Target, a transcription antitermination factor from Enterococcus: MLEDLVIGKKYEVKTKDFQRPFVGEIKEIFEDYVLVEVEHCELIDQEKFKDKAIVKAQQYDIKGPVDEKYFFS

Starting nanobody, numbered sequentially along the chain: QVQLVESGGGLVQPGGSLRLSCAASGFAISSANFGWYRQAPGKQRELVARFLSDGTTTYADSVKGRFTISGDNAKNTVYLQMNSLKPEDTAVYYCNADRLVSPGSGLVELYWGQGTQVTVSS

All structures and outcomes here come from computational prediction and may differ from real binding.

## Mutant 1: N33F

Asn33, in the binder's CDR1, hydrogen-bonds to the target's Tyr33. Under N33F, interaction with the target is predicted to be strongly disfavoured. No reliable complex emerges, possibly because phenylalanine adds bulk and cannot keep that bond.

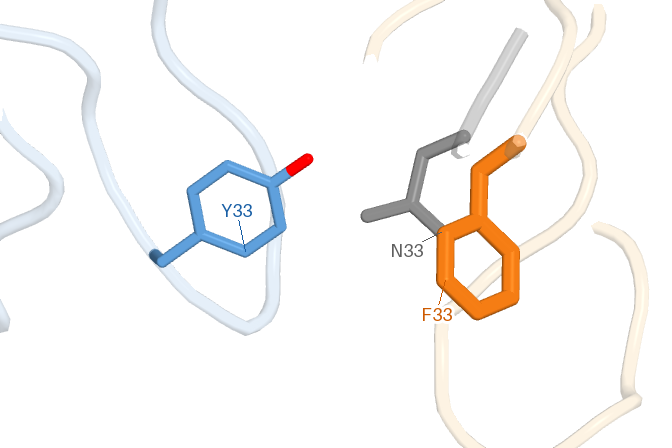
N33F beside target Tyr33, with the old side chain in gray, the new one in orange and the target in blue. Here and below, any dashes link polar atoms that lie close in one sampled model; the description keeps to bonds found in a majority of the models.

## Mutant 2: D98H

Asp98 in CDR3 hydrogen-bonds to target Tyr33 and rests against it and Leu35. For D98H, predicted binding strength grows, and the swap is carried forward.

His98 keeps the hydrogen bond and lies against target Phe30 and Leu35. Binder Arg50 trades its bond to Tyr33 for a salt bridge with target Glu28 and a hydrogen bond to the Ile29 backbone, while binder Asn96 also bonds to Glu28. A largely neutral ring probably suits this hydrophobic patch with an acidic neighbour better than a carboxylate does.

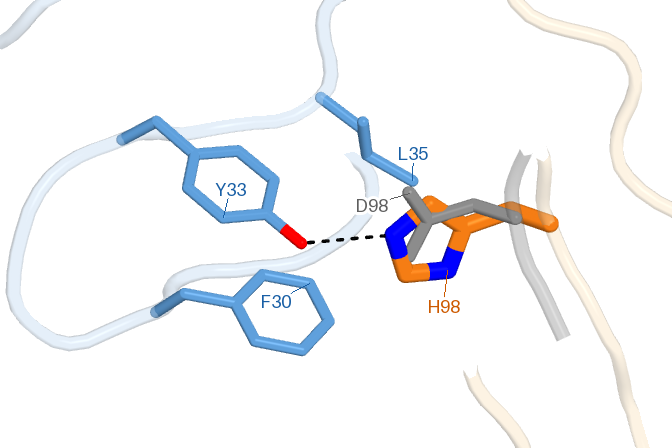
D98H with target Phe30, Tyr33 and Leu35.

## Mutant 3: R50Q+H98R

Arg50 in CDR2 engages target Glu28, Ile29 and Phe30, while binder His98 meets Phe30, Tyr33 and Leu35. Compared with the best design so far, R50Q+H98R is predicted to reduce affinity sharply. The binder cannot be placed with confidence. Losing either the salt bridge or the ring could be responsible.

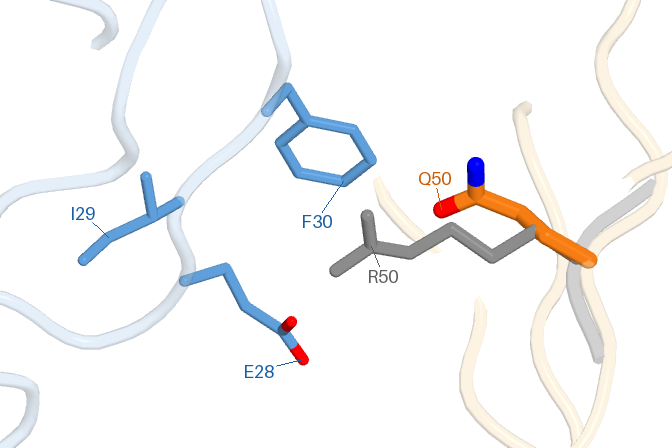
R50Q overlaid on the earlier pose, with target Glu28, Ile29 and Phe30.

## Mutant 4: R50P+L107F

These swaps replace Arg50, the partner of target Glu28, and CDR3's Leu107, which leans on target Phe49. R50P+L107F is modelled as a weaker binder, with an uncertain position on the target. Proline removes the charge and may distort the strand, but the two effects cannot be separated here.

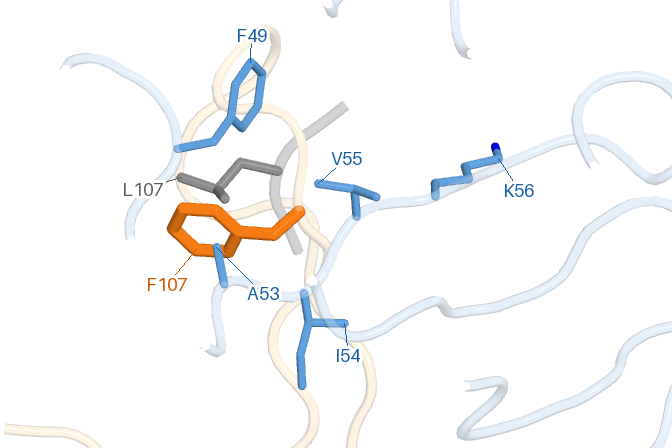
L107F overlaid on the earlier pose, with target Phe49 and Ala53 to Lys56.

## Mutant 5: R50E

Binder Arg50 pairs with target Glu28, bonds to the Ile29 backbone and touches Phe30. Under R50E, interaction is expected to be heavily disfavoured. No dependable pose is found. The reversed charge probably turns attraction to Glu28 into repulsion.

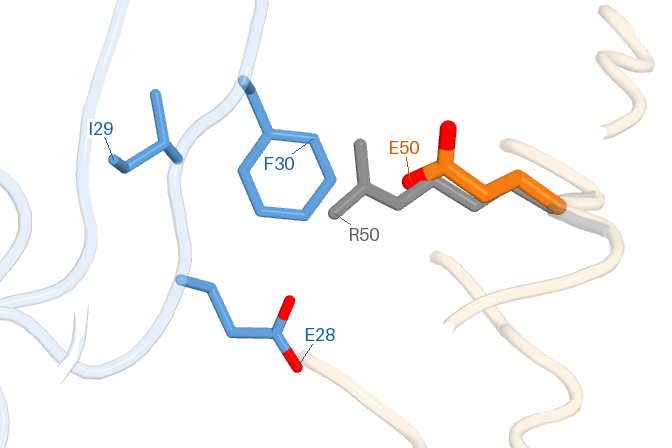
R50E overlaid on the earlier pose, with target Glu28, Ile29 and Phe30.

## Mutant 6: V108S

Val108 in CDR3 sits against target Leu35, Ile54, Val55 and Lys56, and shares a backbone hydrogen bond with Ile54. For V108S, predicted binding strength shrinks greatly. The complex is left unresolved, and serine is probably too small and polar for this mostly hydrophobic surface.

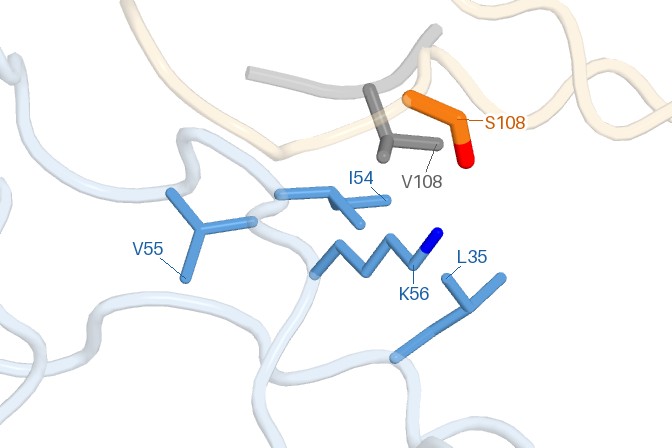
V108S overlaid on the earlier pose, with target Leu35 and Ile54 to Lys56.

## Mutant 7: V108K

The same valine, lying against target Leu35 and the Ile54 strand, becomes lysine. V108K is predicted to reduce affinity far below that of the best design so far. There is no trustworthy pose to inspect, but a long, positive side chain seems poorly suited to a nonpolar site beside target Lys56.

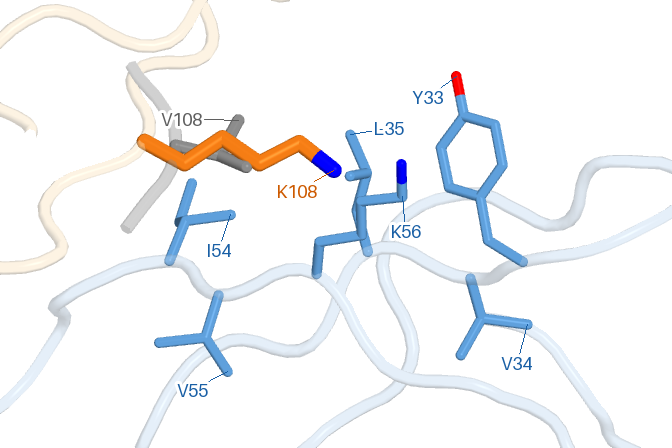
V108K overlaid on the earlier pose, with target Tyr33 to Leu35 and Ile54 to Lys56.

## Mutant 8: V108L

Leucine adds one carbon where binder Val108 meets target Leu35 and Ile54 to Lys56. In the prediction, V108L behaves as a severely compromised binder with no settled placement. Hydrophobicity alone appears insufficient: valine's compact, beta-branched shape may both fit the site and support the backbone pairing.

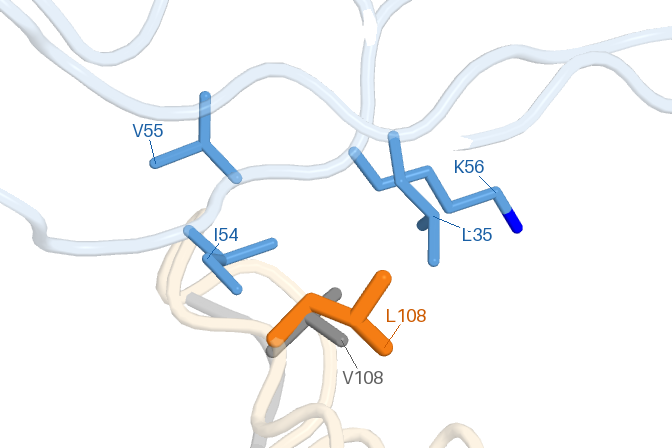
V108L overlaid on the earlier pose, with target Leu35 and Ile54 to Lys56.

## Mutant 9: H98R

Binder His98, which bonds to target Tyr33 and contacts Phe30 and Leu35, now changes alone. Under H98R, interaction is predicted to be strongly disfavoured, and no convincing complex forms. This swap is therefore damaging even without R50Q, perhaps because arginine is too long or brings another positive charge near binder Arg50.

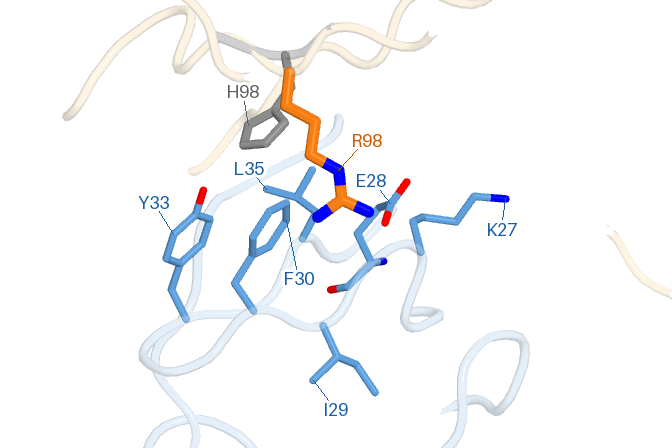
H98R overlaid on the earlier pose, with target Lys27 to Phe30, Tyr33 and Leu35.

## Mutant 10: G104V

Gly104 in CDR3 only grazes target Asp17. For G104V, computed binding strength shrinks. Valine makes the same marginal contact, so the contacts do not explain the loss.

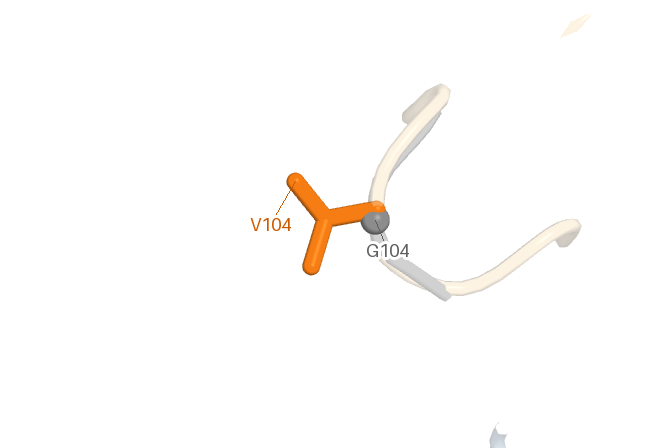
G104V, with no target residue near enough to draw.

## Mutant 11: R50L+S105L

Binder Arg50 engages target Glu28 to Phe30, while Ser105 in CDR3 just brushes Asp17 and Phe49. Against the best design so far, R50L+S105L is predicted to reduce affinity greatly. The binding geometry is uncertain. Losing arginine's polar contacts is a plausible cause, though S105L may contribute.

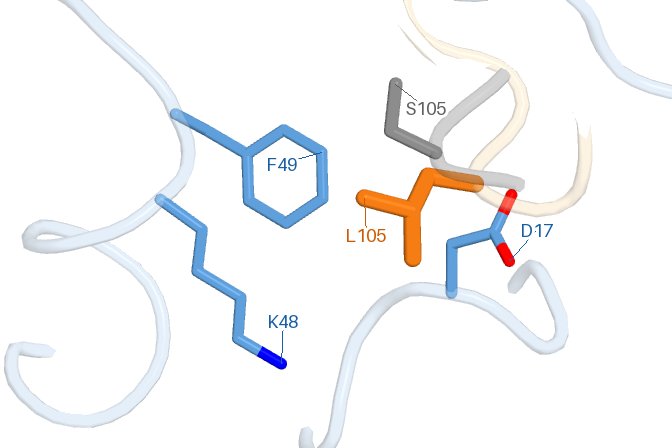
S105L with target Asp17, Lys48 and Phe49.

## Mutant 12: G106D

Gly106 in CDR3 makes a backbone-to-backbone hydrogen bond with target Lys56. G106D is modelled as an improved binder and joins D98H in the best design so far.

Asp106 keeps that bond, nestles against target Thr15 and Asp17, and hydrogen-bonds to Thr15 and the backbones of Lys16 and Asp17. Its own backbone also bonds to Asp17. Nearby, the binder's Gly104 backbone gains a bond to Lys16, and its Ser105 gains one to Asp17. The target loop seems to offer the carboxylate enough hydrogen-bond donors to outweigh the like charge of Asp17.

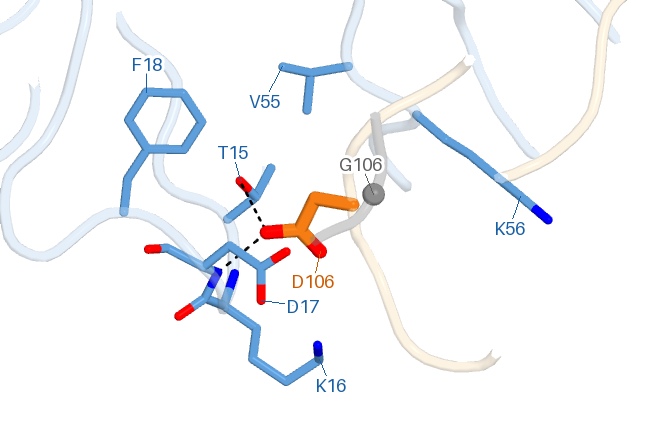
G106D with target Thr15 to Phe18, Val55 and Lys56.

## Mutant 13: R50V

Binder Arg50 still holds target Glu28, the Ile29 backbone and Phe30. Under R50V, interaction is expected to be disfavoured. Val50 retains only the Phe30 contact, binder Leu47 replaces Leu52 against that ring, and binder Asn96 loses its bond to Glu28. Nonpolar contact apparently cannot make up for the polar network.

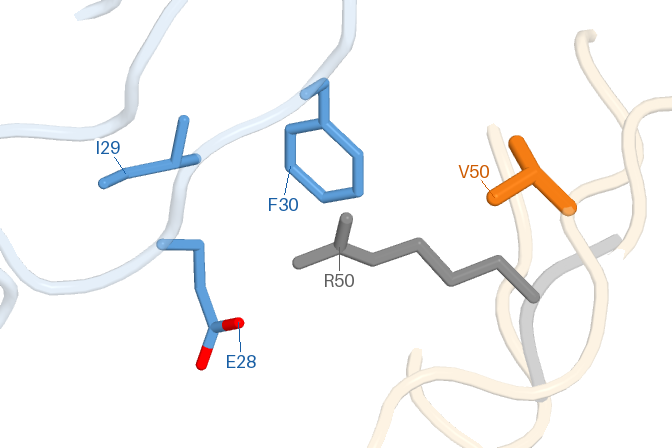
R50V with target Glu28, Ile29 and Phe30.

## Mutant 14: G104Q+L107F

The binder's Gly104 backbone bonds to target Lys16, and its Leu107 touches target Phe49. For G104Q+L107F, predicted binding strength grows, and both swaps are kept.

Gln104 preserves the backbone bond, Phe107 spreads across target Phe18, Lys48, Phe49, Ala53 and Val55, and binder Asp106 now touches Val55. The larger ring plausibly fills this patch better, although neither swap is tested alone. The result also suggests that proline was the problem in R50P+L107F.

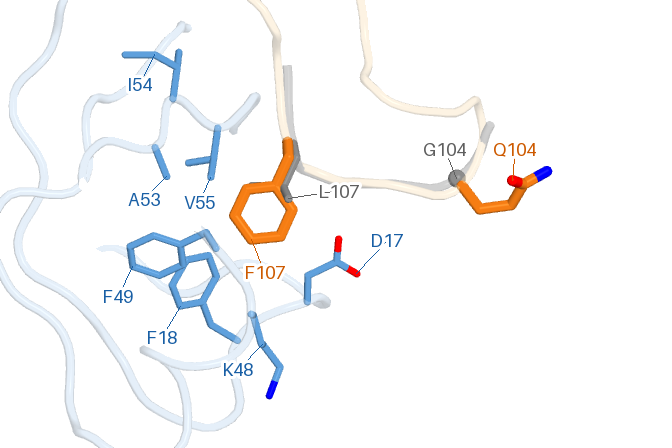
G104Q+L107F with target Asp17, Phe18, Lys48, Phe49 and Ala53 to Val55.

## Mutant 15: V108F

An aromatic ring replaces binder Val108 against target Leu35 and Ile54 to Lys56. Compared with the best design so far, V108F is predicted to reduce affinity steeply. No credible pose results. Like leucine, phenylalanine is probably too bulky where the two backbones meet.

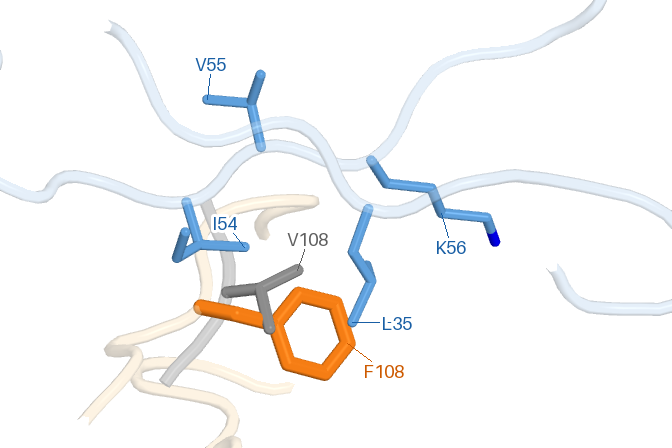
V108F with target Leu35 and Ile54 to Lys56.

## Mutant 16: D106G

Binder Asp106 reverts to glycine. It currently bonds to the target's Thr15 to Asp17 loop and Lys56 backbone, touches Val55 and forms a salt bridge with Lys16. D106G is modelled as a much poorer binder whose placement is unclear. The side chain probably anchors CDR3, though the contacts do not explain why earlier designs hold a pose with glycine here.

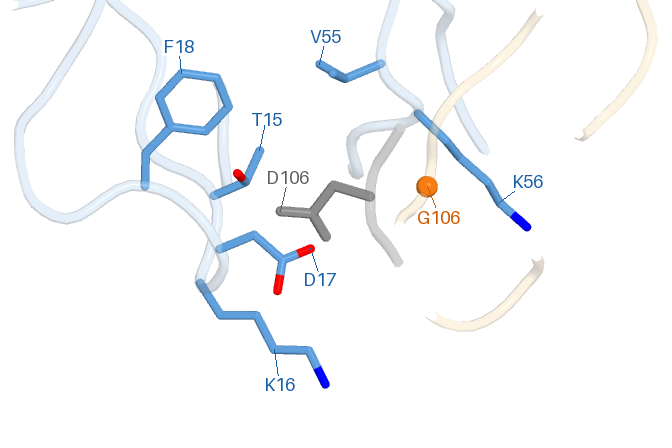
D106G with target Thr15 to Phe18, Val55 and Lys56.

## Mutant 17: H98Y

Binder His98 lies against target Phe30 and Leu35 while bonding to Tyr33. Under H98Y, interaction is predicted to be greatly disfavoured, with no reliable arrangement of the chains. Tyrosine is also aromatic and able to hydrogen-bond, but it may be too long for the space.

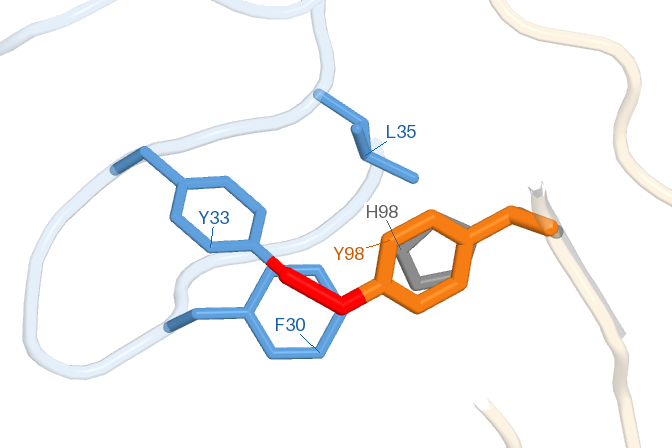
H98Y with target Phe30, Tyr33 and Leu35.

## Mutant 18: S105Y+F107S

Binder Ser105 bonds to target Asp17, and Phe107 covers the patch around target Phe18 and Phe49. For S105Y+F107S, predicted binding strength shrinks drastically.

Tyr105 leans on target Lys48 and Phe49, while Ser107 only skims Phe49, Ile54 and Val55. Binder Leu110 gains contact with Ile54, but binder Leu100 leaves Lys56, and Gln104 and Asp106 lose their bonds to target Lys16 and Thr15, respectively. Removing the ring at 107 may loosen the whole loop, though either swap could contribute.

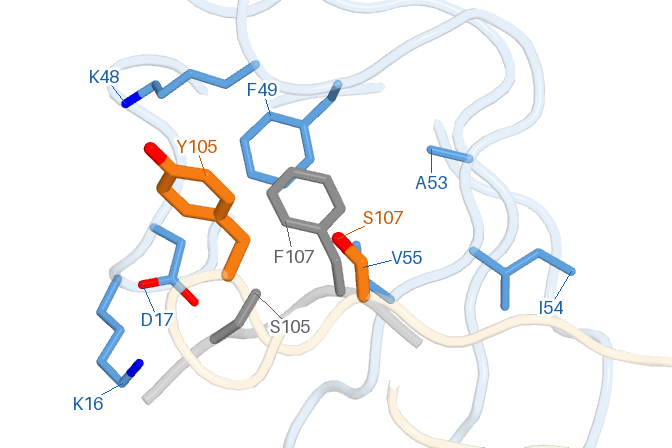
S105Y+F107S with target Lys16, Asp17, Lys48, Phe49 and Ala53 to Val55.

## The best design

The best design carries D98H+G104Q+G106D+L107F. It is predicted to bind far better than the start, with moderate confidence in the modelled interface.

Final sequence: QVQLVESGGGLVQPGGSLRLSCAASGFAISSANFGWYRQAPGKQRELVARFLSDGTTTYADSVKGRFTISGDNAKNTVYLQMNSLKPEDTAVYYCNAHRLVSPQSDFVELYWGQGTQVTVSS

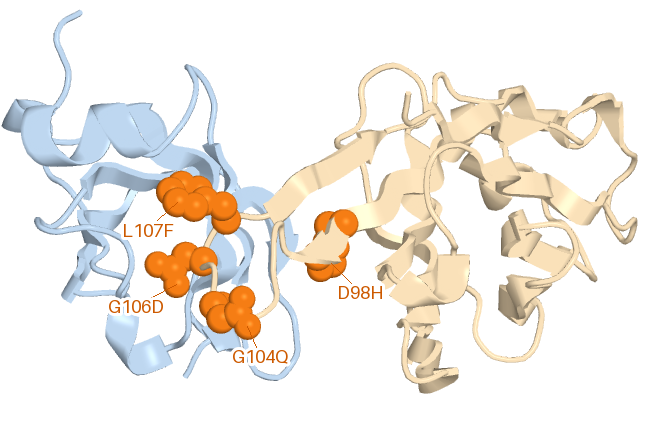
The final complex, with the target in pale blue, the binder in pale orange and side chains that differ from the start as orange spheres.

## What this target wants

The predictions favour a CDR3 that pairs its backbone with target Ile54 and Lys56 and presents distinct side chains in a row: aspartate at 106 for the Thr15 to Asp17 loop, probably a large aromatic at 107 for the Phe18 and Phe49 patch, and compact valine at 108 against Leu35. Around target Glu28, Phe30 and Tyr33, they favour arginine at binder position 50 and histidine's small polar ring at 98, supported by hydrogen bonds from binder Asn33, Tyr37 and Asn96.

They argue against removing or reversing the charge at 50, returning 106 to glycine, and placing longer side chains at 98, larger or polar ones at 108, phenylalanine at 33 or valine at 104. Extra bulk appears useful only where the target has room for it and offers matching chemistry.